Q: How can a nanobody grip a surface where an acidic, water-loving loop lies beside strands bearing aromatic and aliphatic side chains? The target is a bacterial HicB-like antitoxin domain-containing protein.

Target: MPTRYRYTIEIIPEEDGIGYYAVVPSLPGCFSQGKTIEEAKKNIKEAIALHIKSLKKAGEPIPSESAEAYKTVIEVAA

Starting nanobody: EVQLVESGGGLVRAGGSLRLSCAASLRDPDIGILGMGWFRQDPGKEREFVAAIKMLIDDTSYPDSVKGRFTISKDNARNAVYLQMNNLKPEDTAVYYCAVRTVVLSTRTQYTYWGQGTQVTVSS

Here is the predicted structure of the unmutated complex.
């Protein structure tokens, strides 16, 4: 059975108003794009798989995610 | 930092063709290239959008003024884009600027970097 990996991804609208990009905080340099959120999600899954294969071939450790984290938004006047 | 190398401008008669090239170089793995494109500017005027392409998906954009005459393409291995300009008209005369849109992956901060520009002159 293949090893299963779990990573948090972030999908952010591009500033030009067209499409989205996705990043993987635990895998530096791993990112993707998509015209829709679903396309970006599909593409980042493929990018992660390729990134892990590259790490394995190089004999490098495969990062795992830390324990649960909380993410929120704070407004500041300055 | 991101550096841009542009080439391919020049003088051509109306109805002719030119091919512009732009390559982006960067050494920071935390910077992702999201898109590249071309803008043009006549002296005393605002920059006008000409063409853009997304680097990781098949998505191109053109204004009506160049649609069907200009084609943008990419070479991801070189971080490069090319603008094929066909059926050139005198109104296409301008300085053409390459632009690259990036993101700092760790901070999700997006930036645009501009080339130095290349002159395209279309004579009657």

A: It has to make up for the water it displaces from charged groups while fitting the nonpolar surface. All structures and binding outcomes here come from computation, not measurement. Numbering runs sequentially along each chain, without an antibody scheme.

Q: Each edit is to the binder, starting from the best design so far. What does leucine 105 to valine do?

A: Leu105, in CDR3, rests against the target's Val23, Gly29 and Phe31. With valine, predicted binding is reduced. It keeps those partners and adds Cys30, but binder Arg108 loses a backbone hydrogen bond to target Tyr21, so the cost may lie in a shifted loop. Leucine stays.

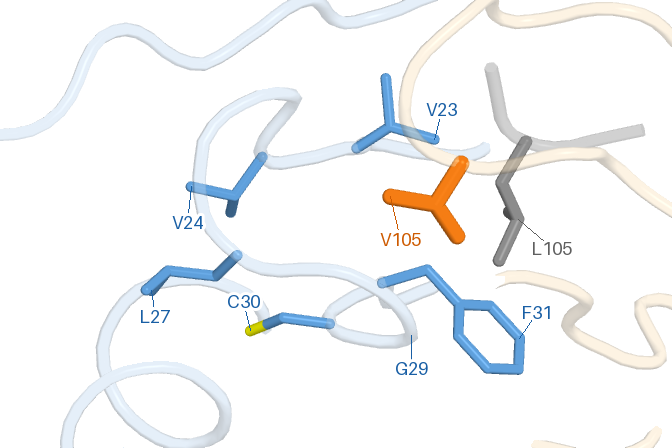
Leucine 105 to valine near target Val23, Gly29, Cys30 and Phe31, with the old side chain gray, the new one orange and target residues blue. The close-ups each come from a single predicted structure, whose polar contacts are dashed; some don't hold up in repeat predictions, and the text doesn't count them.

Q: And glutamine 110 to lysine?

A: Gln110, in CDR3, hydrogen-bonds to the backbone of target Pro13 and Glu15 and touches Glu14 and Tyr21. The design underperforms in silico and is dropped. Lysine forms a salt bridge with Glu15, which apparently cannot repay the lost hydrogen bonds.

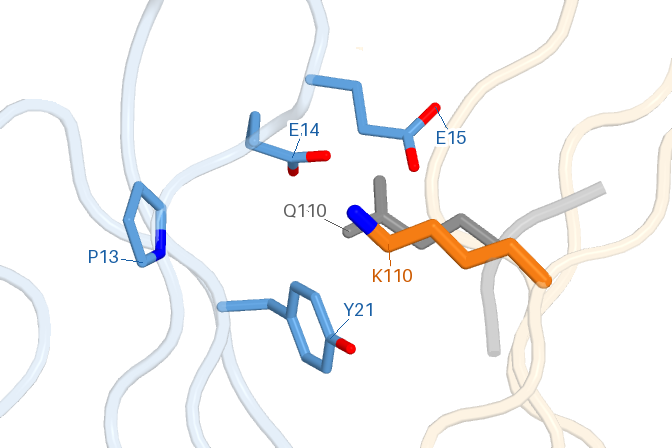
Glutamine 110 to lysine, with target Pro13, Glu14, Glu15 and Tyr21.

Q: What about leucine 56 to tyrosine?

A: Leu56, in CDR2, lies along target Phe31, Ser32 and Gln33, with a backbone hydrogen bond to Gln33. Predicted binding is essentially unchanged. Tyrosine retains all but the Ser32 contact, suggesting an even trade, and is not adopted here.

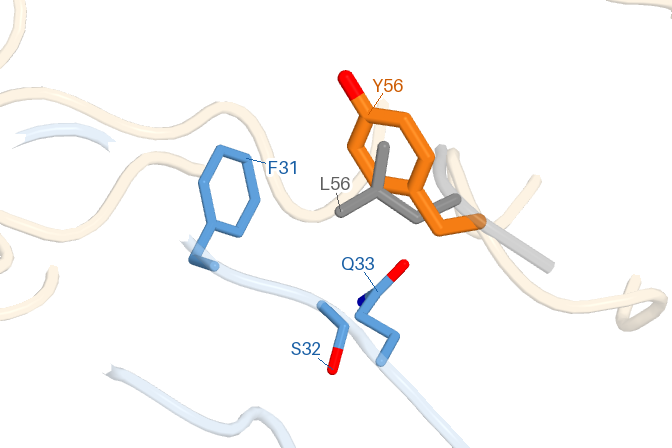
Leucine 56 to tyrosine, with target Phe31, Ser32 and Gln33.

Q: Glycine 32 to lysine?

A: Gly32, in CDR1, only grazes target Phe31. The edit is expected to enhance affinity and is kept. Lysine lies against Phe31, probably covering the ring with its hydrocarbon stem, although binder Leu34 loses contact there.

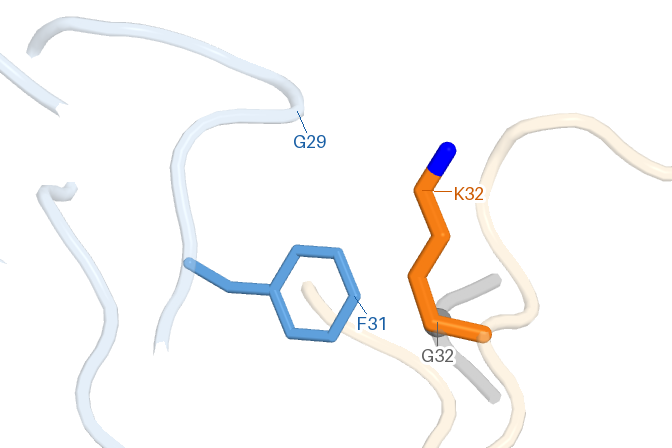
Glycine 32 to lysine, with target Gly29 and Phe31.

Q: With Lys32 present, how does leucine 56 to tyrosine fare?

A: Leu56 still touches target Phe31, Ser32 and Gln33. This time the modelled interface improves, and Tyr56 is carried forward. Its contacts match the earlier tyrosine's, but binder Leu34 regains Phe31, and binder Arg101 switches its salt bridge from target Asp16 to Glu15. Tyrosine's value seems to depend on Lys32, which shares Phe31 with it.

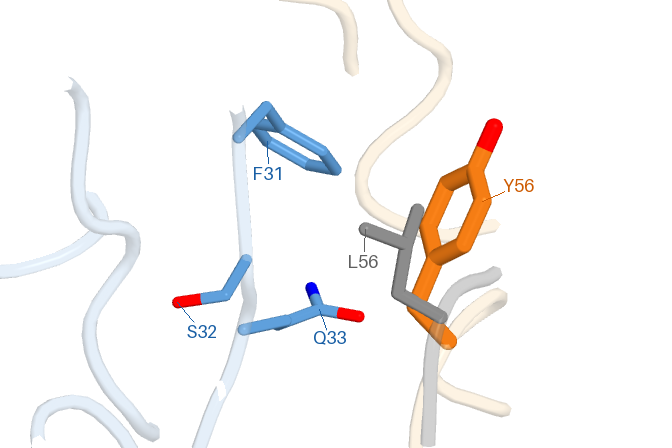
Leucine 56 to tyrosine, beside target Phe31, Ser32 and Gln33.

Q: What about arginine 101 to glutamine together with leucine 105 to tyrosine?

A: In CDR3, Arg101 pairs with target Glu15 and touches Asp16, while Leu105 meets target Gly29 and Phe31. Predicted binding is sharply reduced, so both edits are dropped. No reliable binding arrangement emerges; lost charge, added bulk or both could be responsible.

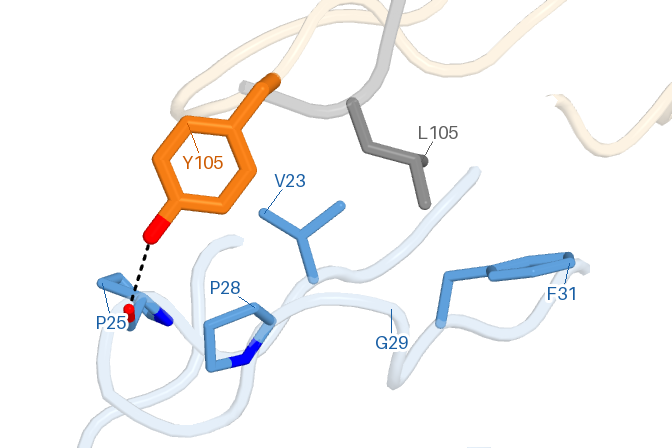
Leucine 105 to tyrosine, with target Val23, Pro25, Gly29 and Phe31.

Q: And arginine 101 to glycine alone?

A: This removes the side chain that meets target Glu15 and Asp16. The design badly underperforms in silico and is discarded. Its placement is uncertain, but glycine may both uncover the acidic loop and loosen CDR3.

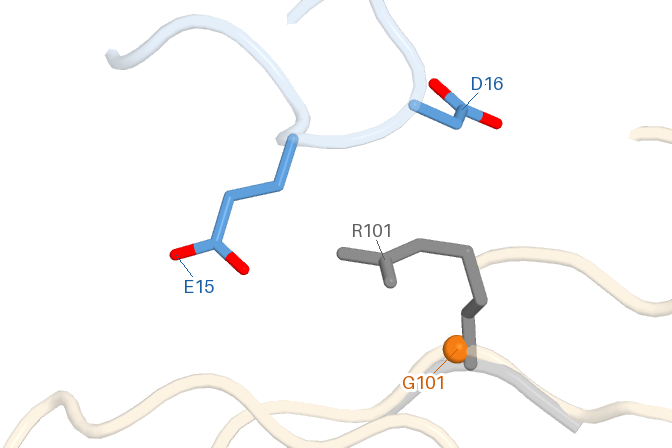
Arginine 101 to glycine, overlaid on the earlier design's pose, with target Glu15 and Asp16.

Q: Leucine 34 to phenylalanine?

A: Leu34, in CDR1, sits among target Glu14, Tyr21 and Phe31, with a backbone hydrogen bond to Gln33. The edit is expected to reduce affinity greatly, so leucine remains. The complex cannot be modelled with confidence; perhaps the ring is too large for this space.

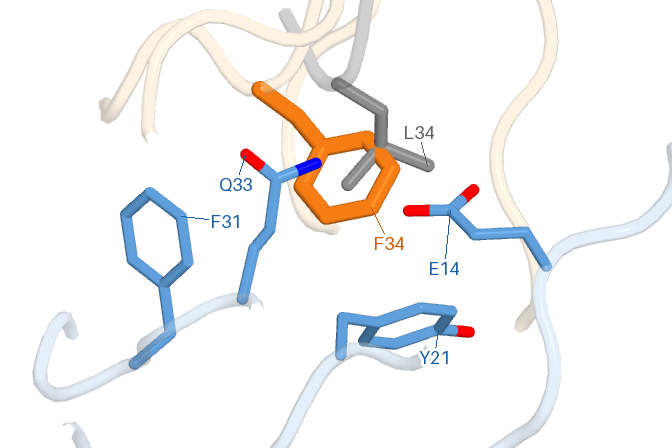
Leucine 34 to phenylalanine, with target Glu14, Tyr21, Phe31 and Gln33.

Q: How about tyrosine 56 to isoleucine plus aspartate 59 to glutamine?

A: In CDR2, Tyr56 contacts target Phe31 and Gln33, and Asp59 touches target Lys35. The modelled interface deteriorates severely, and neither edit is kept. Yet those contacts persist, and isoleucine adds target Ser32, so the contacts do not explain the result.

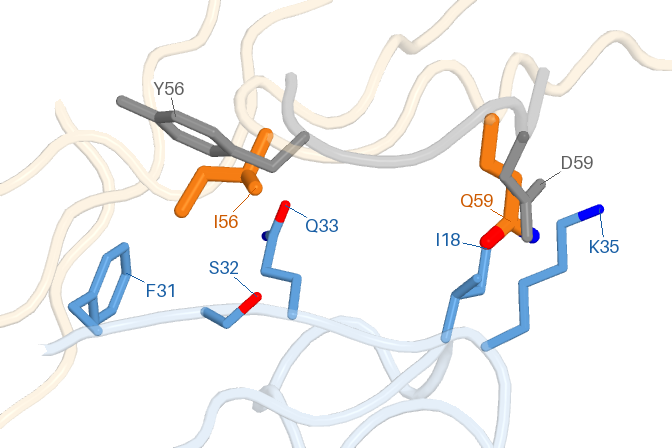
Tyrosine 56 to isoleucine and aspartate 59 to glutamine, with target Phe31, Ser32, Gln33 and Lys35.

Q: Arginine 108 to leucine?

A: Arg108, in CDR3, forms a salt bridge with target Glu10, leans on Ile12 and has a backbone hydrogen bond to Tyr21. Predicted binding falls steeply, and no dependable pose is found. Arginine stays; leucine presumably lacks the reach and charge to replace it.

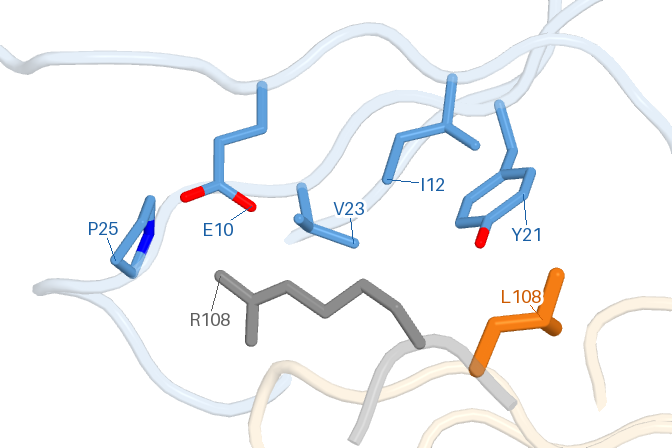
Arginine 108 to leucine, with target Glu10, Ile12, Tyr21 and Val23.

Q: What does tyrosine 56 to serine do?

A: Tyr56 lies against target Phe31 and Gln33. Serine underperforms in silico and is set aside. It adds a hydrogen bond to Gln33 but loses Phe31, suggesting that covering the aromatic ring matters more.

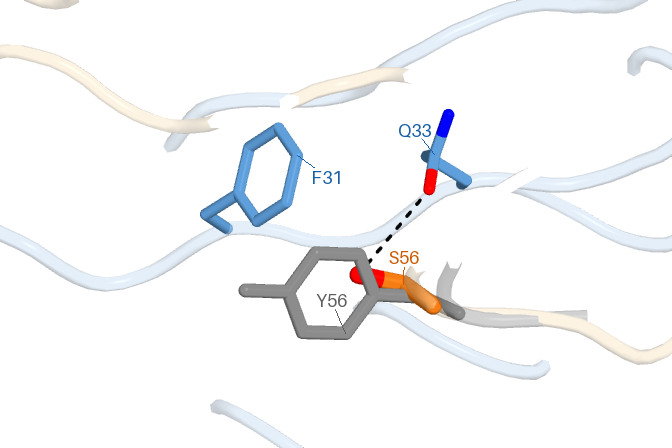
Tyrosine 56 to serine, with target Phe31 and Gln33.

Q: And serine 61 to histidine with arginine 101 to leucine?

A: Ser61, in CDR2, scarcely reaches target Ile18, while Arg101 engages target Glu15 and Asp16. This design outperforms the best design so far in silico and replaces it. His61 settles against Ile18, and Leu101 keeps the Asp16 contact without the Glu15 salt bridge. Better packing may outweigh the lost charge, though neither edit can be credited alone.

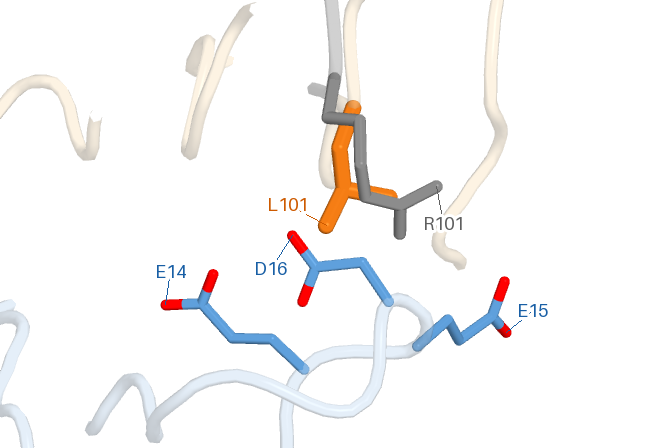
Arginine 101 to leucine, with target Glu14, Glu15 and Asp16.

Q: Glutamine 110 to isoleucine?

A: Gln110 still hydrogen-bonds to the target backbone at Pro13 and Glu15. Predicted binding is greatly reduced, with no trustworthy pose, and glutamine is retained. As with lysine, the likely problem is losing the amide that makes those bonds.

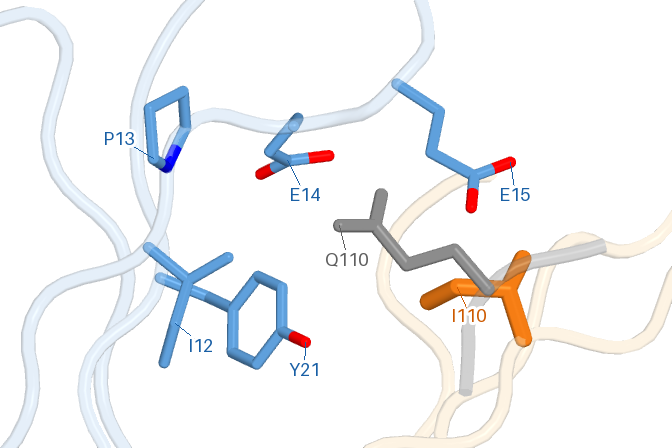
Glutamine 110 to isoleucine, with target Pro13, Glu14, Glu15 and Tyr21.

Q: What about lysine 54 to glycine?

A: Lys54, in CDR2, forms salt bridges with target Glu14 and Asp16 and hydrogen-bonds to the backbone of Ile18. The edit is expected to reduce affinity drastically and is rejected. The binder's position becomes uncertain, plausibly because glycine removes a charged anchor in the acidic loop.

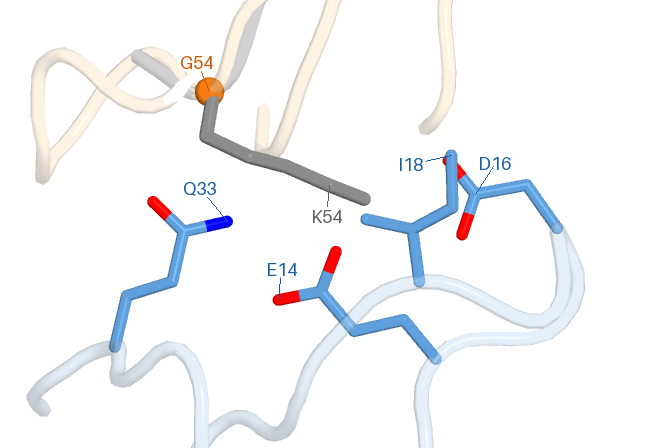
Lysine 54 to glycine, overlaid on the earlier design's pose, with target Glu14, Asp16, Ile18 and Gln33.

Q: Aspartate 59 to glutamate?

A: Asp59 touches target Lys35. Predicted binding stays about level, so aspartate remains. Glutamate gains a salt bridge with Lys35, but the cost of shedding water and ordering a longer side chain may cancel the benefit.

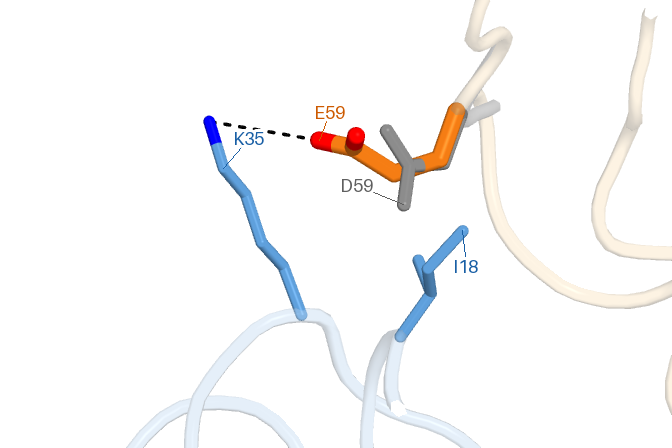
Aspartate 59 to glutamate, with target Ile18 and Lys35.

Q: And lysine 32 to leucine with leucine 34 to histidine?

A: Lys32 covers target Phe31, while Leu34 meets target Glu14, Tyr21 and Gln33. The modelled interface deteriorates sharply, leaving no credible pose, and both edits are dropped. The phenylalanine result suggests that rings fit poorly at position 34, but Leu32 may contribute too.

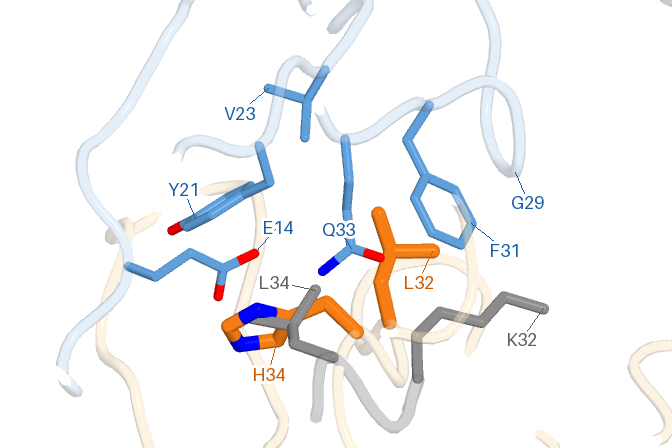
Lysine 32 to leucine and leucine 34 to histidine, with target Glu14, Tyr21, Phe31 and Gln33.

Q: Which design is best overall?

A: The one combining glycine 32 to lysine, leucine 56 to tyrosine, serine 61 to histidine and arginine 101 to leucine. Predicted binding is greatly improved over the start, and the interface is modelled with confidence.

Final nanobody: EVQLVESGGGLVRAGGSLRLSCAASLRDPDIKILGMGWFRQDPGKEREFVAAIKMYIDDTHYPDSVKGRFTISKDNARNAVYLQMNNLKPEDTAVYYCAVLTVVLSTRTQYTYWGQGTQVTVSS

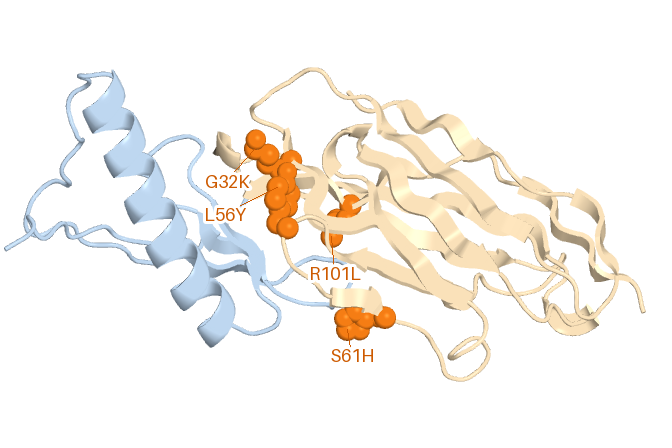
The whole final complex, with the target pale blue, the binder pale orange and side chains that differ from the start as orange spheres.

Q: What does this target want from a binder?

A: The predictions favor precisely placed polar anchors: binder Lys54 between target Glu14 and Asp16, binder Arg108 against target Glu10, and the binder's Gln110 amide on the acidic loop's backbone. Around target Phe31, they favor the long stem of Lys32, the ring of Tyr56 and the aliphatic Leu105, with binder Leu34 against target Tyr21. Binder His61 and Leu101 are favored as a pair, covering target Ile18 and Asp16.

They disfavor removing those anchors, putting a ring at binder position 34, or shrinking to serine at 56, glycine at 101 or valine at 105. An extra salt bridge does not by itself promise better predicted binding, especially when it costs hydrogen bonds to the target's backbone.